# Antibody Fv designs against a cyanobacterial transposase domain

The target was the transposase putative helix-turn-helix domain-containing protein from Cyanophyceae, possibly a single domain of it.

Target sequence: MLHKAVQVRLYPSQQQILLAQTFGRARWWWNYALNKSIGTYKQTGKRLGQLALNALLPKLKKAEDTCWLANCYSQVLQATTLNLTTAYKNFFDKRAGFPKFKSK

Starting Fv, with heavy (HC) and light (LC) chains each numbered sequentially: VH: QVQLVQSGAEVKKPGASVKLSCKASGYTFTNYIIHWVRQAPGQSLEWLGWINALYDSTQYSQKFQDRVTITRDTSARTSYMELSSLRSGDTAVYFCARQEDNDDGIYLGYWGKGTLVTVSS VL: DIQMTQSPDSLAVSLGERATINCKSSQSLFDSNYGGNDLAWYQQKPGQPPKVLIYWASTRASGVPDRFSASGSGTDFTLTISSLQAADVAVYYCHQLDSPRHTFGQGTKVEIK

All structures and binding effects described here came from computation, not measurement.

## HC Asn31→Phe

This CDR-H1 variant was predicted to bind on par with the starting design. HC Asn31 had packed against target Phe91 and hydrogen-bonded to its backbone. Phenylalanine kept the packing and reached target Lys94, but that bond was lost, as was the one from HC Tyr32 to the target Phe92 backbone. Added surface may have offset the lost polar contacts. The mutation was dropped.

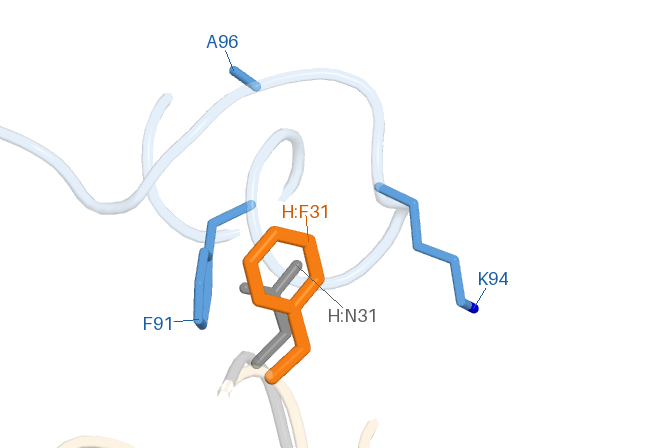
HC Asn31→Phe near target Phe91, Lys94 and Ala96, with the old side chain gray, the new one orange and target residues blue. Here and below, any dashes link polar atoms that lie close in one sampled model; the text goes by what most predictions agree on, which may be fewer bonds.

## LC Tyr34→Lys

This CDR-L1 mutation was a predicted gain for binding. The tyrosine had lain against target Arg47 and Gly49 and bonded to the Arg47 backbone, whereas lysine only grazed Arg47. Elsewhere, HC Asp101 gained packing on target Arg47, HC Thr28 replaced HC Tyr32 against target Lys94, and HC Arg98 no longer sat near that like charge. The local contacts did not explain the gain, which may have come from these wider shifts. This became the working design.

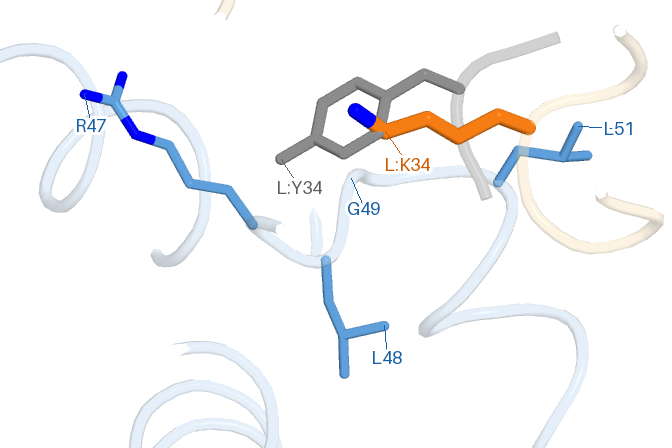
LC Tyr34→Lys beside target Arg47, Leu48, Gly49 and Leu51.

## HC Ser57→Leu

In the model, this CDR-H2 mutation seemed to hurt binding badly. Serine had both touched target Lys42 and hydrogen-bonded to its backbone; leucine could only pack. Nearby, HC Trp50 lost contact with target Gln43, and HC Asn52 lost its bond to the target Tyr41 backbone. New polar contacts from other loops did not compensate, suggesting that this helix end needed a small hydrogen-bonding partner. Serine was retained.

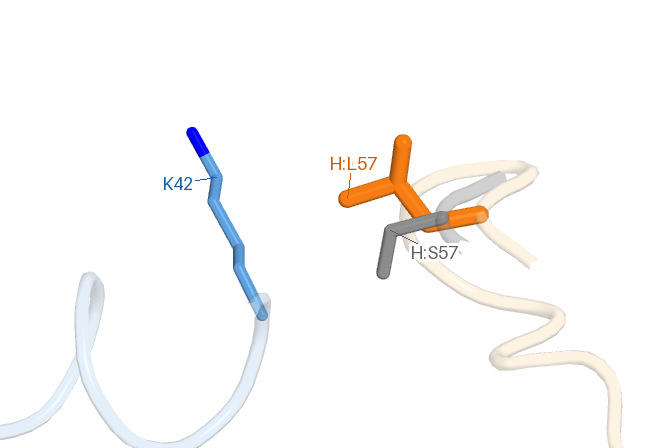
HC Ser57→Leu beside target Lys42.

## HC Asn31→Arg/HC Tyr55→Lys

Relative to the working design, this pair made the Fv a much poorer predicted binder. Arginine traded the asparagine's contacts with target Phe92 for packing on Phe91 and bonds to the Phe91 and Ala96 backbones. In CDR-H2, the tyrosine had covered target Ile38, Tyr41 and Lys42, but lysine reached only Lys42. Lost aromatic packing and extra positive charge against a basic surface were both plausible causes. Neither mutation was kept.

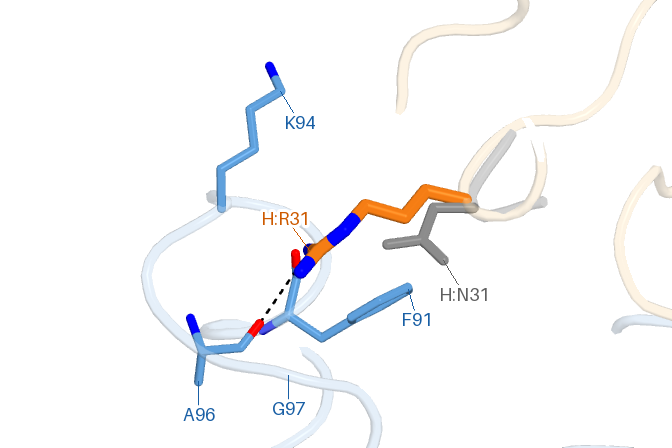
HC Asn31→Arg near target Phe91, Lys94, Ala96 and Gly97, with the old binder superimposed on the new pose.

## HC Asp101→Phe/LC Asp98→Pro

Computed binding deteriorated after these CDR-H3 and CDR-L3 mutations. Phenylalanine packed against target Tyr41 and Arg47 but gave up the aspartate's salt bridge to Arg47. Proline lost both the salt bridge and the backbone hydrogen bond to target Lys46, although LC Leu97 picked up a backbone bond there. Removing acidic partners from both basic residues at once may have outweighed the new packing. The working design was unchanged.

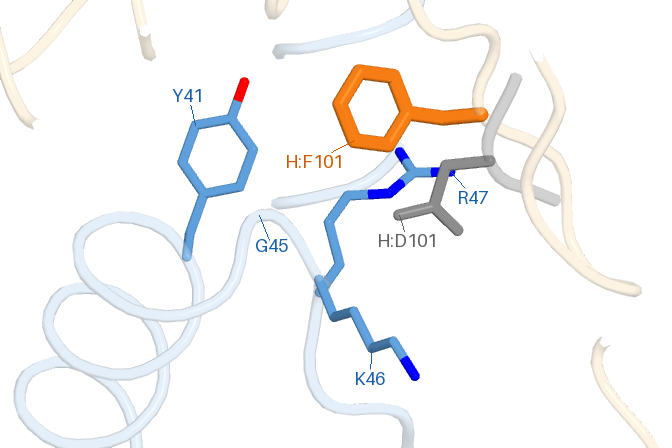
HC Asp101→Phe with target Tyr41, Gly45, Lys46 and Arg47.

## LC Asp98→Glu

This variant was expected to bind about as well as the working design. Its backbone still hydrogen-bonded to target Lys46, but the longer side chain formed no salt bridge. That particular ion pair therefore appeared dispensable. Aspartate stayed.

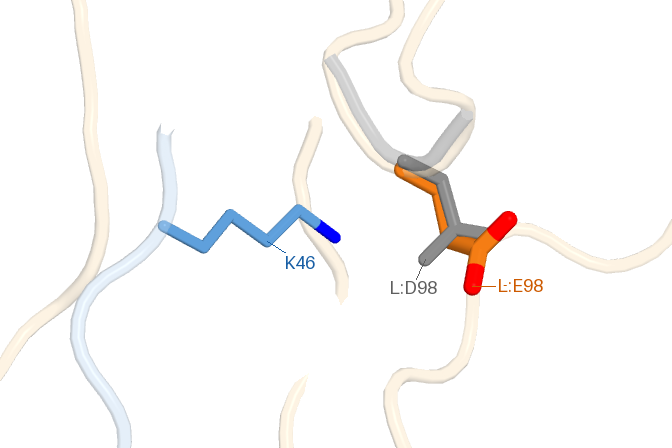
LC Asp98→Glu beside target Lys46.

## HC Asn31→Asp/LC Asn33→Asp

Together, these mutations were a predicted gain for binding. HC Asp31 packed on target Phe91, giving up the asparagine's contacts with Phe92. In CDR-L1, LC Asn33 had contacted only target Ala52, whereas aspartate hydrogen-bonded to the backbones of Gly49, Leu51 and Ala52. A carboxylate suits the exposed amides at the start of a helix, so it probably acted as a cap.

HC Asp104 also gained a salt bridge to target Arg47, and LC Lys34 bonded to that residue's backbone. Neither mutation was tested alone, and both entered the working design.

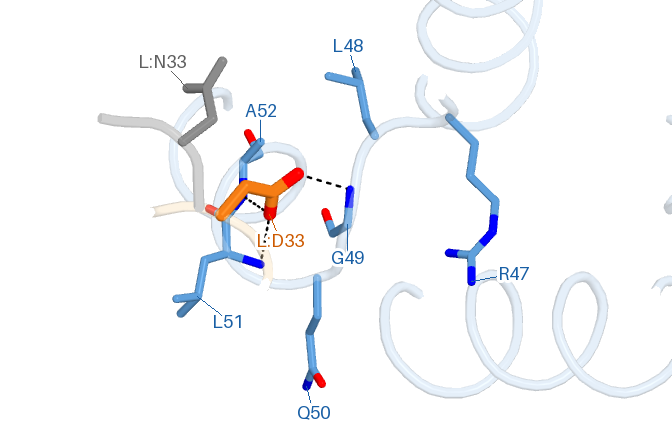
LC Asn33→Asp against the target segment from Arg47 to Ala52.

## LC Asp98→Gly

This mutation seemed not to matter for modelled binding. Glycine preserved the backbone hydrogen bond to target Lys46, while the salt bridges to Lys46 from this position and from LC Asp31 disappeared. As with glutamate, the main chain appeared to matter more than the side chain, which could also fit the earlier proline result. Glycine was not adopted.

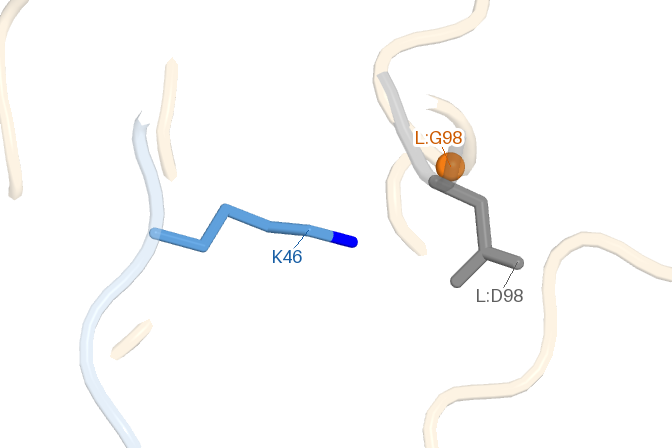
LC Asp98→Gly beside target Lys46.

## HC Leu54→Arg

This CDR-H2 mutation made the Fv a better predicted binder. Leucine had no consistent target contact in the working design, but arginine packed against target Phe98. Its reach, and possibly a cation–π interaction with the ring, could explain why a positive charge suited this spot. It was carried forward.

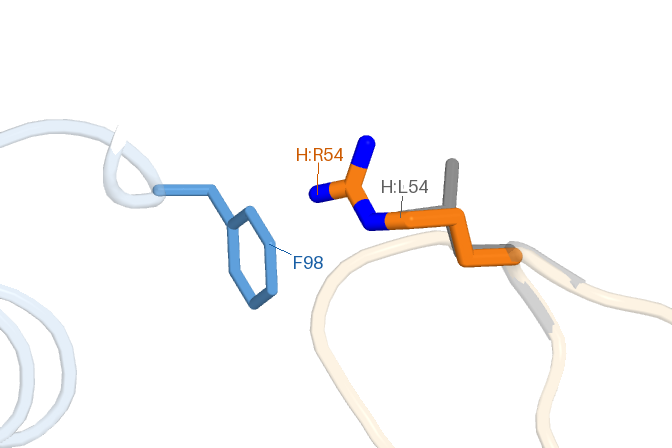
HC Leu54→Arg beside target Phe98.

## LC Ser32→Tyr/LC Lys34→Asp

Predicted binding deteriorated sharply after these CDR-L1 mutations. Position 32 stayed peripheral, brushing target Ala52 instead of Leu51. LC Asp34 made no lasting contact, where lysine had bonded to the target Arg47 backbone and packed on Gly49. LC Asp33 also lost its bonds to target Leu51 and Ala52, and HC Asp104 its salt bridge to Arg47. Either the added bulk or the adjacent negative charges may have disturbed the helix cap. Both mutations were discarded.

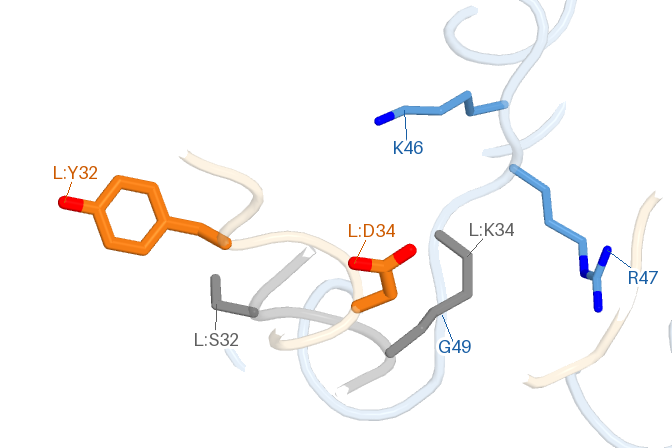
LC Ser32→Tyr/LC Lys34→Asp near target Lys46, Arg47 and Gly49.

## HC Tyr32→His/HC Tyr55→Phe

This variant was expected to bind more strongly than the working design. In CDR-H1, histidine hydrogen-bonded to target Lys94, against which tyrosine had only packed. HC Phe55 kept the contacts with target Ile38 and Lys42 and added Tyr41 and Phe98, perhaps settling better into this largely hydrophobic patch without the hydroxyl. The gain came despite HC Asp101 losing its salt bridge to target Arg47. The pair was kept, with the individual contributions unresolved.

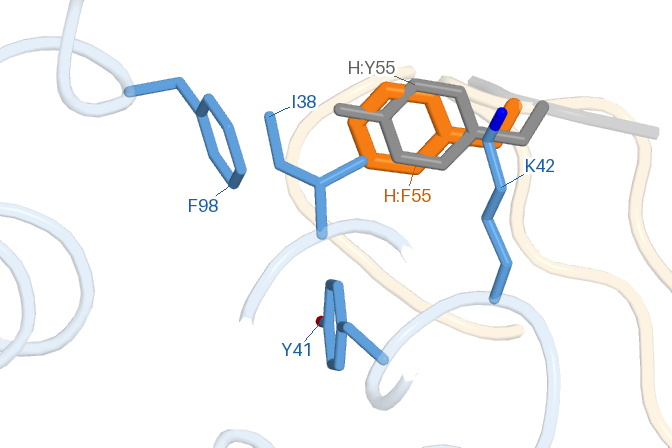
HC Tyr55→Phe among target Ile38, Tyr41, Lys42 and Phe98.

## HC Asp31→Gly/LC Asp33→Lys

This pair was a large predicted loss for binding. Glycine replaced packing on target Phe91 with only glancing contacts. LC Lys33 still touched target Ala52 but lost the backbone bonds to Gly49, Leu51 and Ala52, as might be expected of a cation at the start of a helix. LC Lys34 also lost its bond to target Arg47. The result supported the capping interpretation without isolating it, and both aspartates were retained.

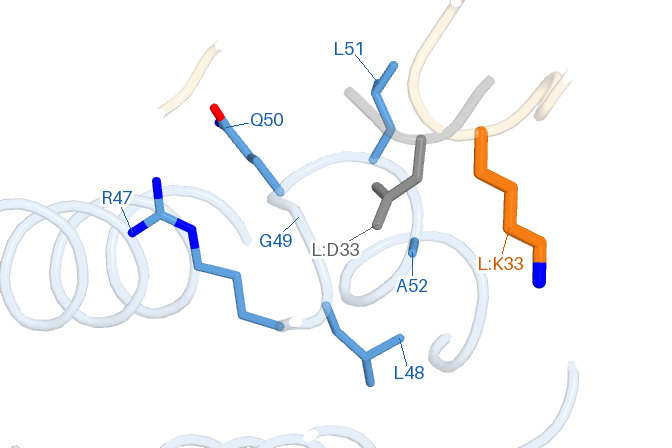
LC Asp33→Lys against the target segment from Arg47 to Ala52.

## HC Asp101→Gly/LC Asp31→Tyr

These mutations seemed to hurt computed binding severely. Glycine nearly lost the aspartate's contact with target Phe92, and in CDR-L1 tyrosine exchanged a salt bridge to target Lys46 for a bond to the Arg47 backbone. HC Asp103 switched from target Lys89 to Arg47, HC Asp104 lost its salt bridge, and LC Lys34 ended up close to the like-charged Arg47. The LC Asp31 salt bridge had vanished earlier without evident cost, so the wider disruption was the likelier cause. Neither mutation was kept.

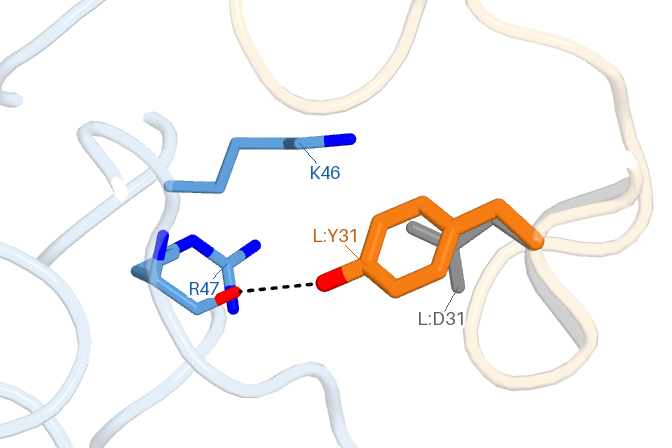
LC Asp31→Tyr near target Lys46 and Arg47.

## HC Trp50→Glu/LC Pro100→His

This pair made the Fv a far poorer predicted binder. The CDR-H2 tryptophan had spanned target Gln43, Thr44 and Gly45, while glutamate scarcely reached the latter two. In CDR-L3, histidine packed on target Thr44 as proline had. HC Ser57 and HC Gln59 also lost their bonds to the target Lys42 and Gln43 backbones. Losing the broad indole surface was the likelier cause, though it was not tested alone. The working design stood.

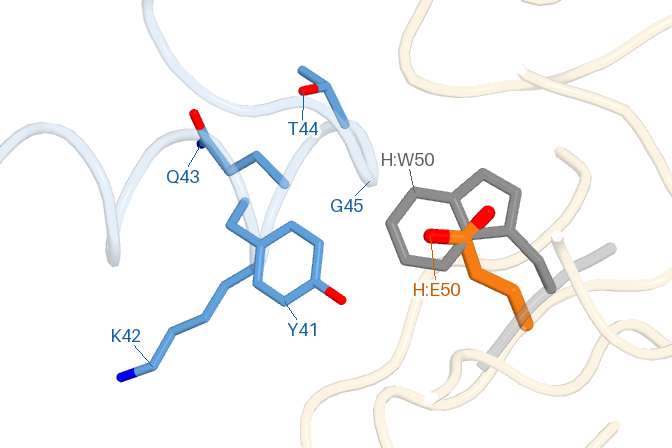
HC Trp50→Glu against the target segment from Tyr41 to Gly45.

## HC Phe55→Trp

Predicted binding remained comparable after this mutation. Like phenylalanine, tryptophan packed against target Ile38, Tyr41, Lys42 and Phe98. The patch apparently had room for a larger ring but offered it nothing further, and phenylalanine stayed.

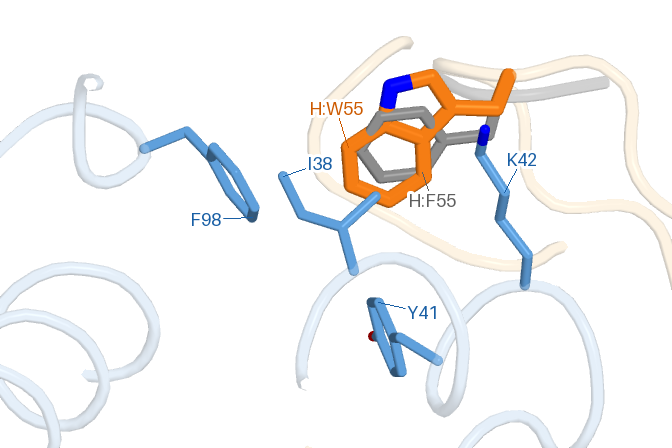
HC Phe55→Trp among target Ile38, Tyr41, Lys42 and Phe98.

## The final design

The best design combined HC Asn31→Asp/Tyr32→His/Leu54→Arg/Tyr55→Phe with LC Asn33→Asp/Tyr34→Lys. It was predicted to bind far better than the starting Fv, and its interface was modelled with confidence.

Final sequence: VH: QVQLVQSGAEVKKPGASVKLSCKASGYTFTDHIIHWVRQAPGQSLEWLGWINARFDSTQYSQKFQDRVTITRDTSARTSYMELSSLRSGDTAVYFCARQEDNDDGIYLGYWGKGTLVTVSS VL: DIQMTQSPDSLAVSLGERATINCKSSQSLFDSDKGGNDLAWYQQKPGQPPKVLIYWASTRASGVPDRFSASGSGTDFTLTISSLQAADVAVYYCHQLDSPRHTFGQGTKVEIK

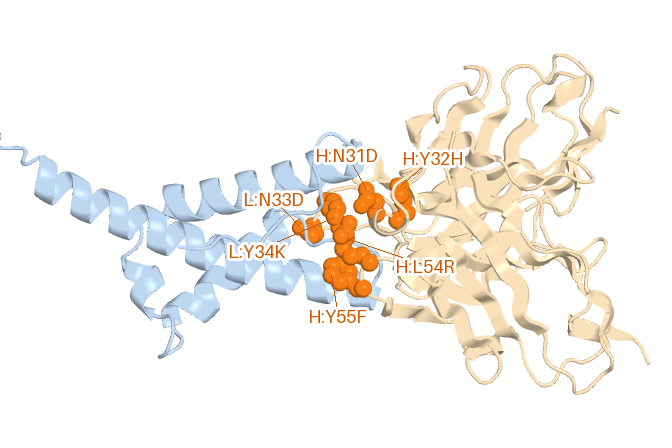
The final complex, with the target pale blue, the binder pale orange and side chains that differ from the start as orange spheres.

## What this target wants from a binder

The predictions favored aromatic cover for the target's first contact helix and its surroundings: Phe or Trp at HC 55 against Ile38, Tyr41, Lys42 and Phe98, and Trp at HC 50 over Gln43 to Gly45. They also favored Arg at HC 54 against target Phe98 and a small hydrogen-bonding Ser at HC 57 against the target Lys42 backbone.

In the light chain, they favored Asp33 capping the target helix near Leu51, with Lys34 beside it. LC 98 tolerated Glu or Gly, both of which kept its backbone bond to target Lys46. Acidic residues at LC 31 and 38 and HC 103 and 104 met target Lys46, Arg47 and Lys89, although individual salt bridges could be spared. HC Asp31, His32 and Asp101 covered target Phe91, Lys94 and Phe92, respectively.

The predictions argued against Leu at HC 57, replacing the rings at HC 50 or 55 with charged side chains, disturbing the helix cap, and removing acidic residues in pairs. Apart from HC 57, those cautions came from paired mutations, so their assignment to single positions remained an inference.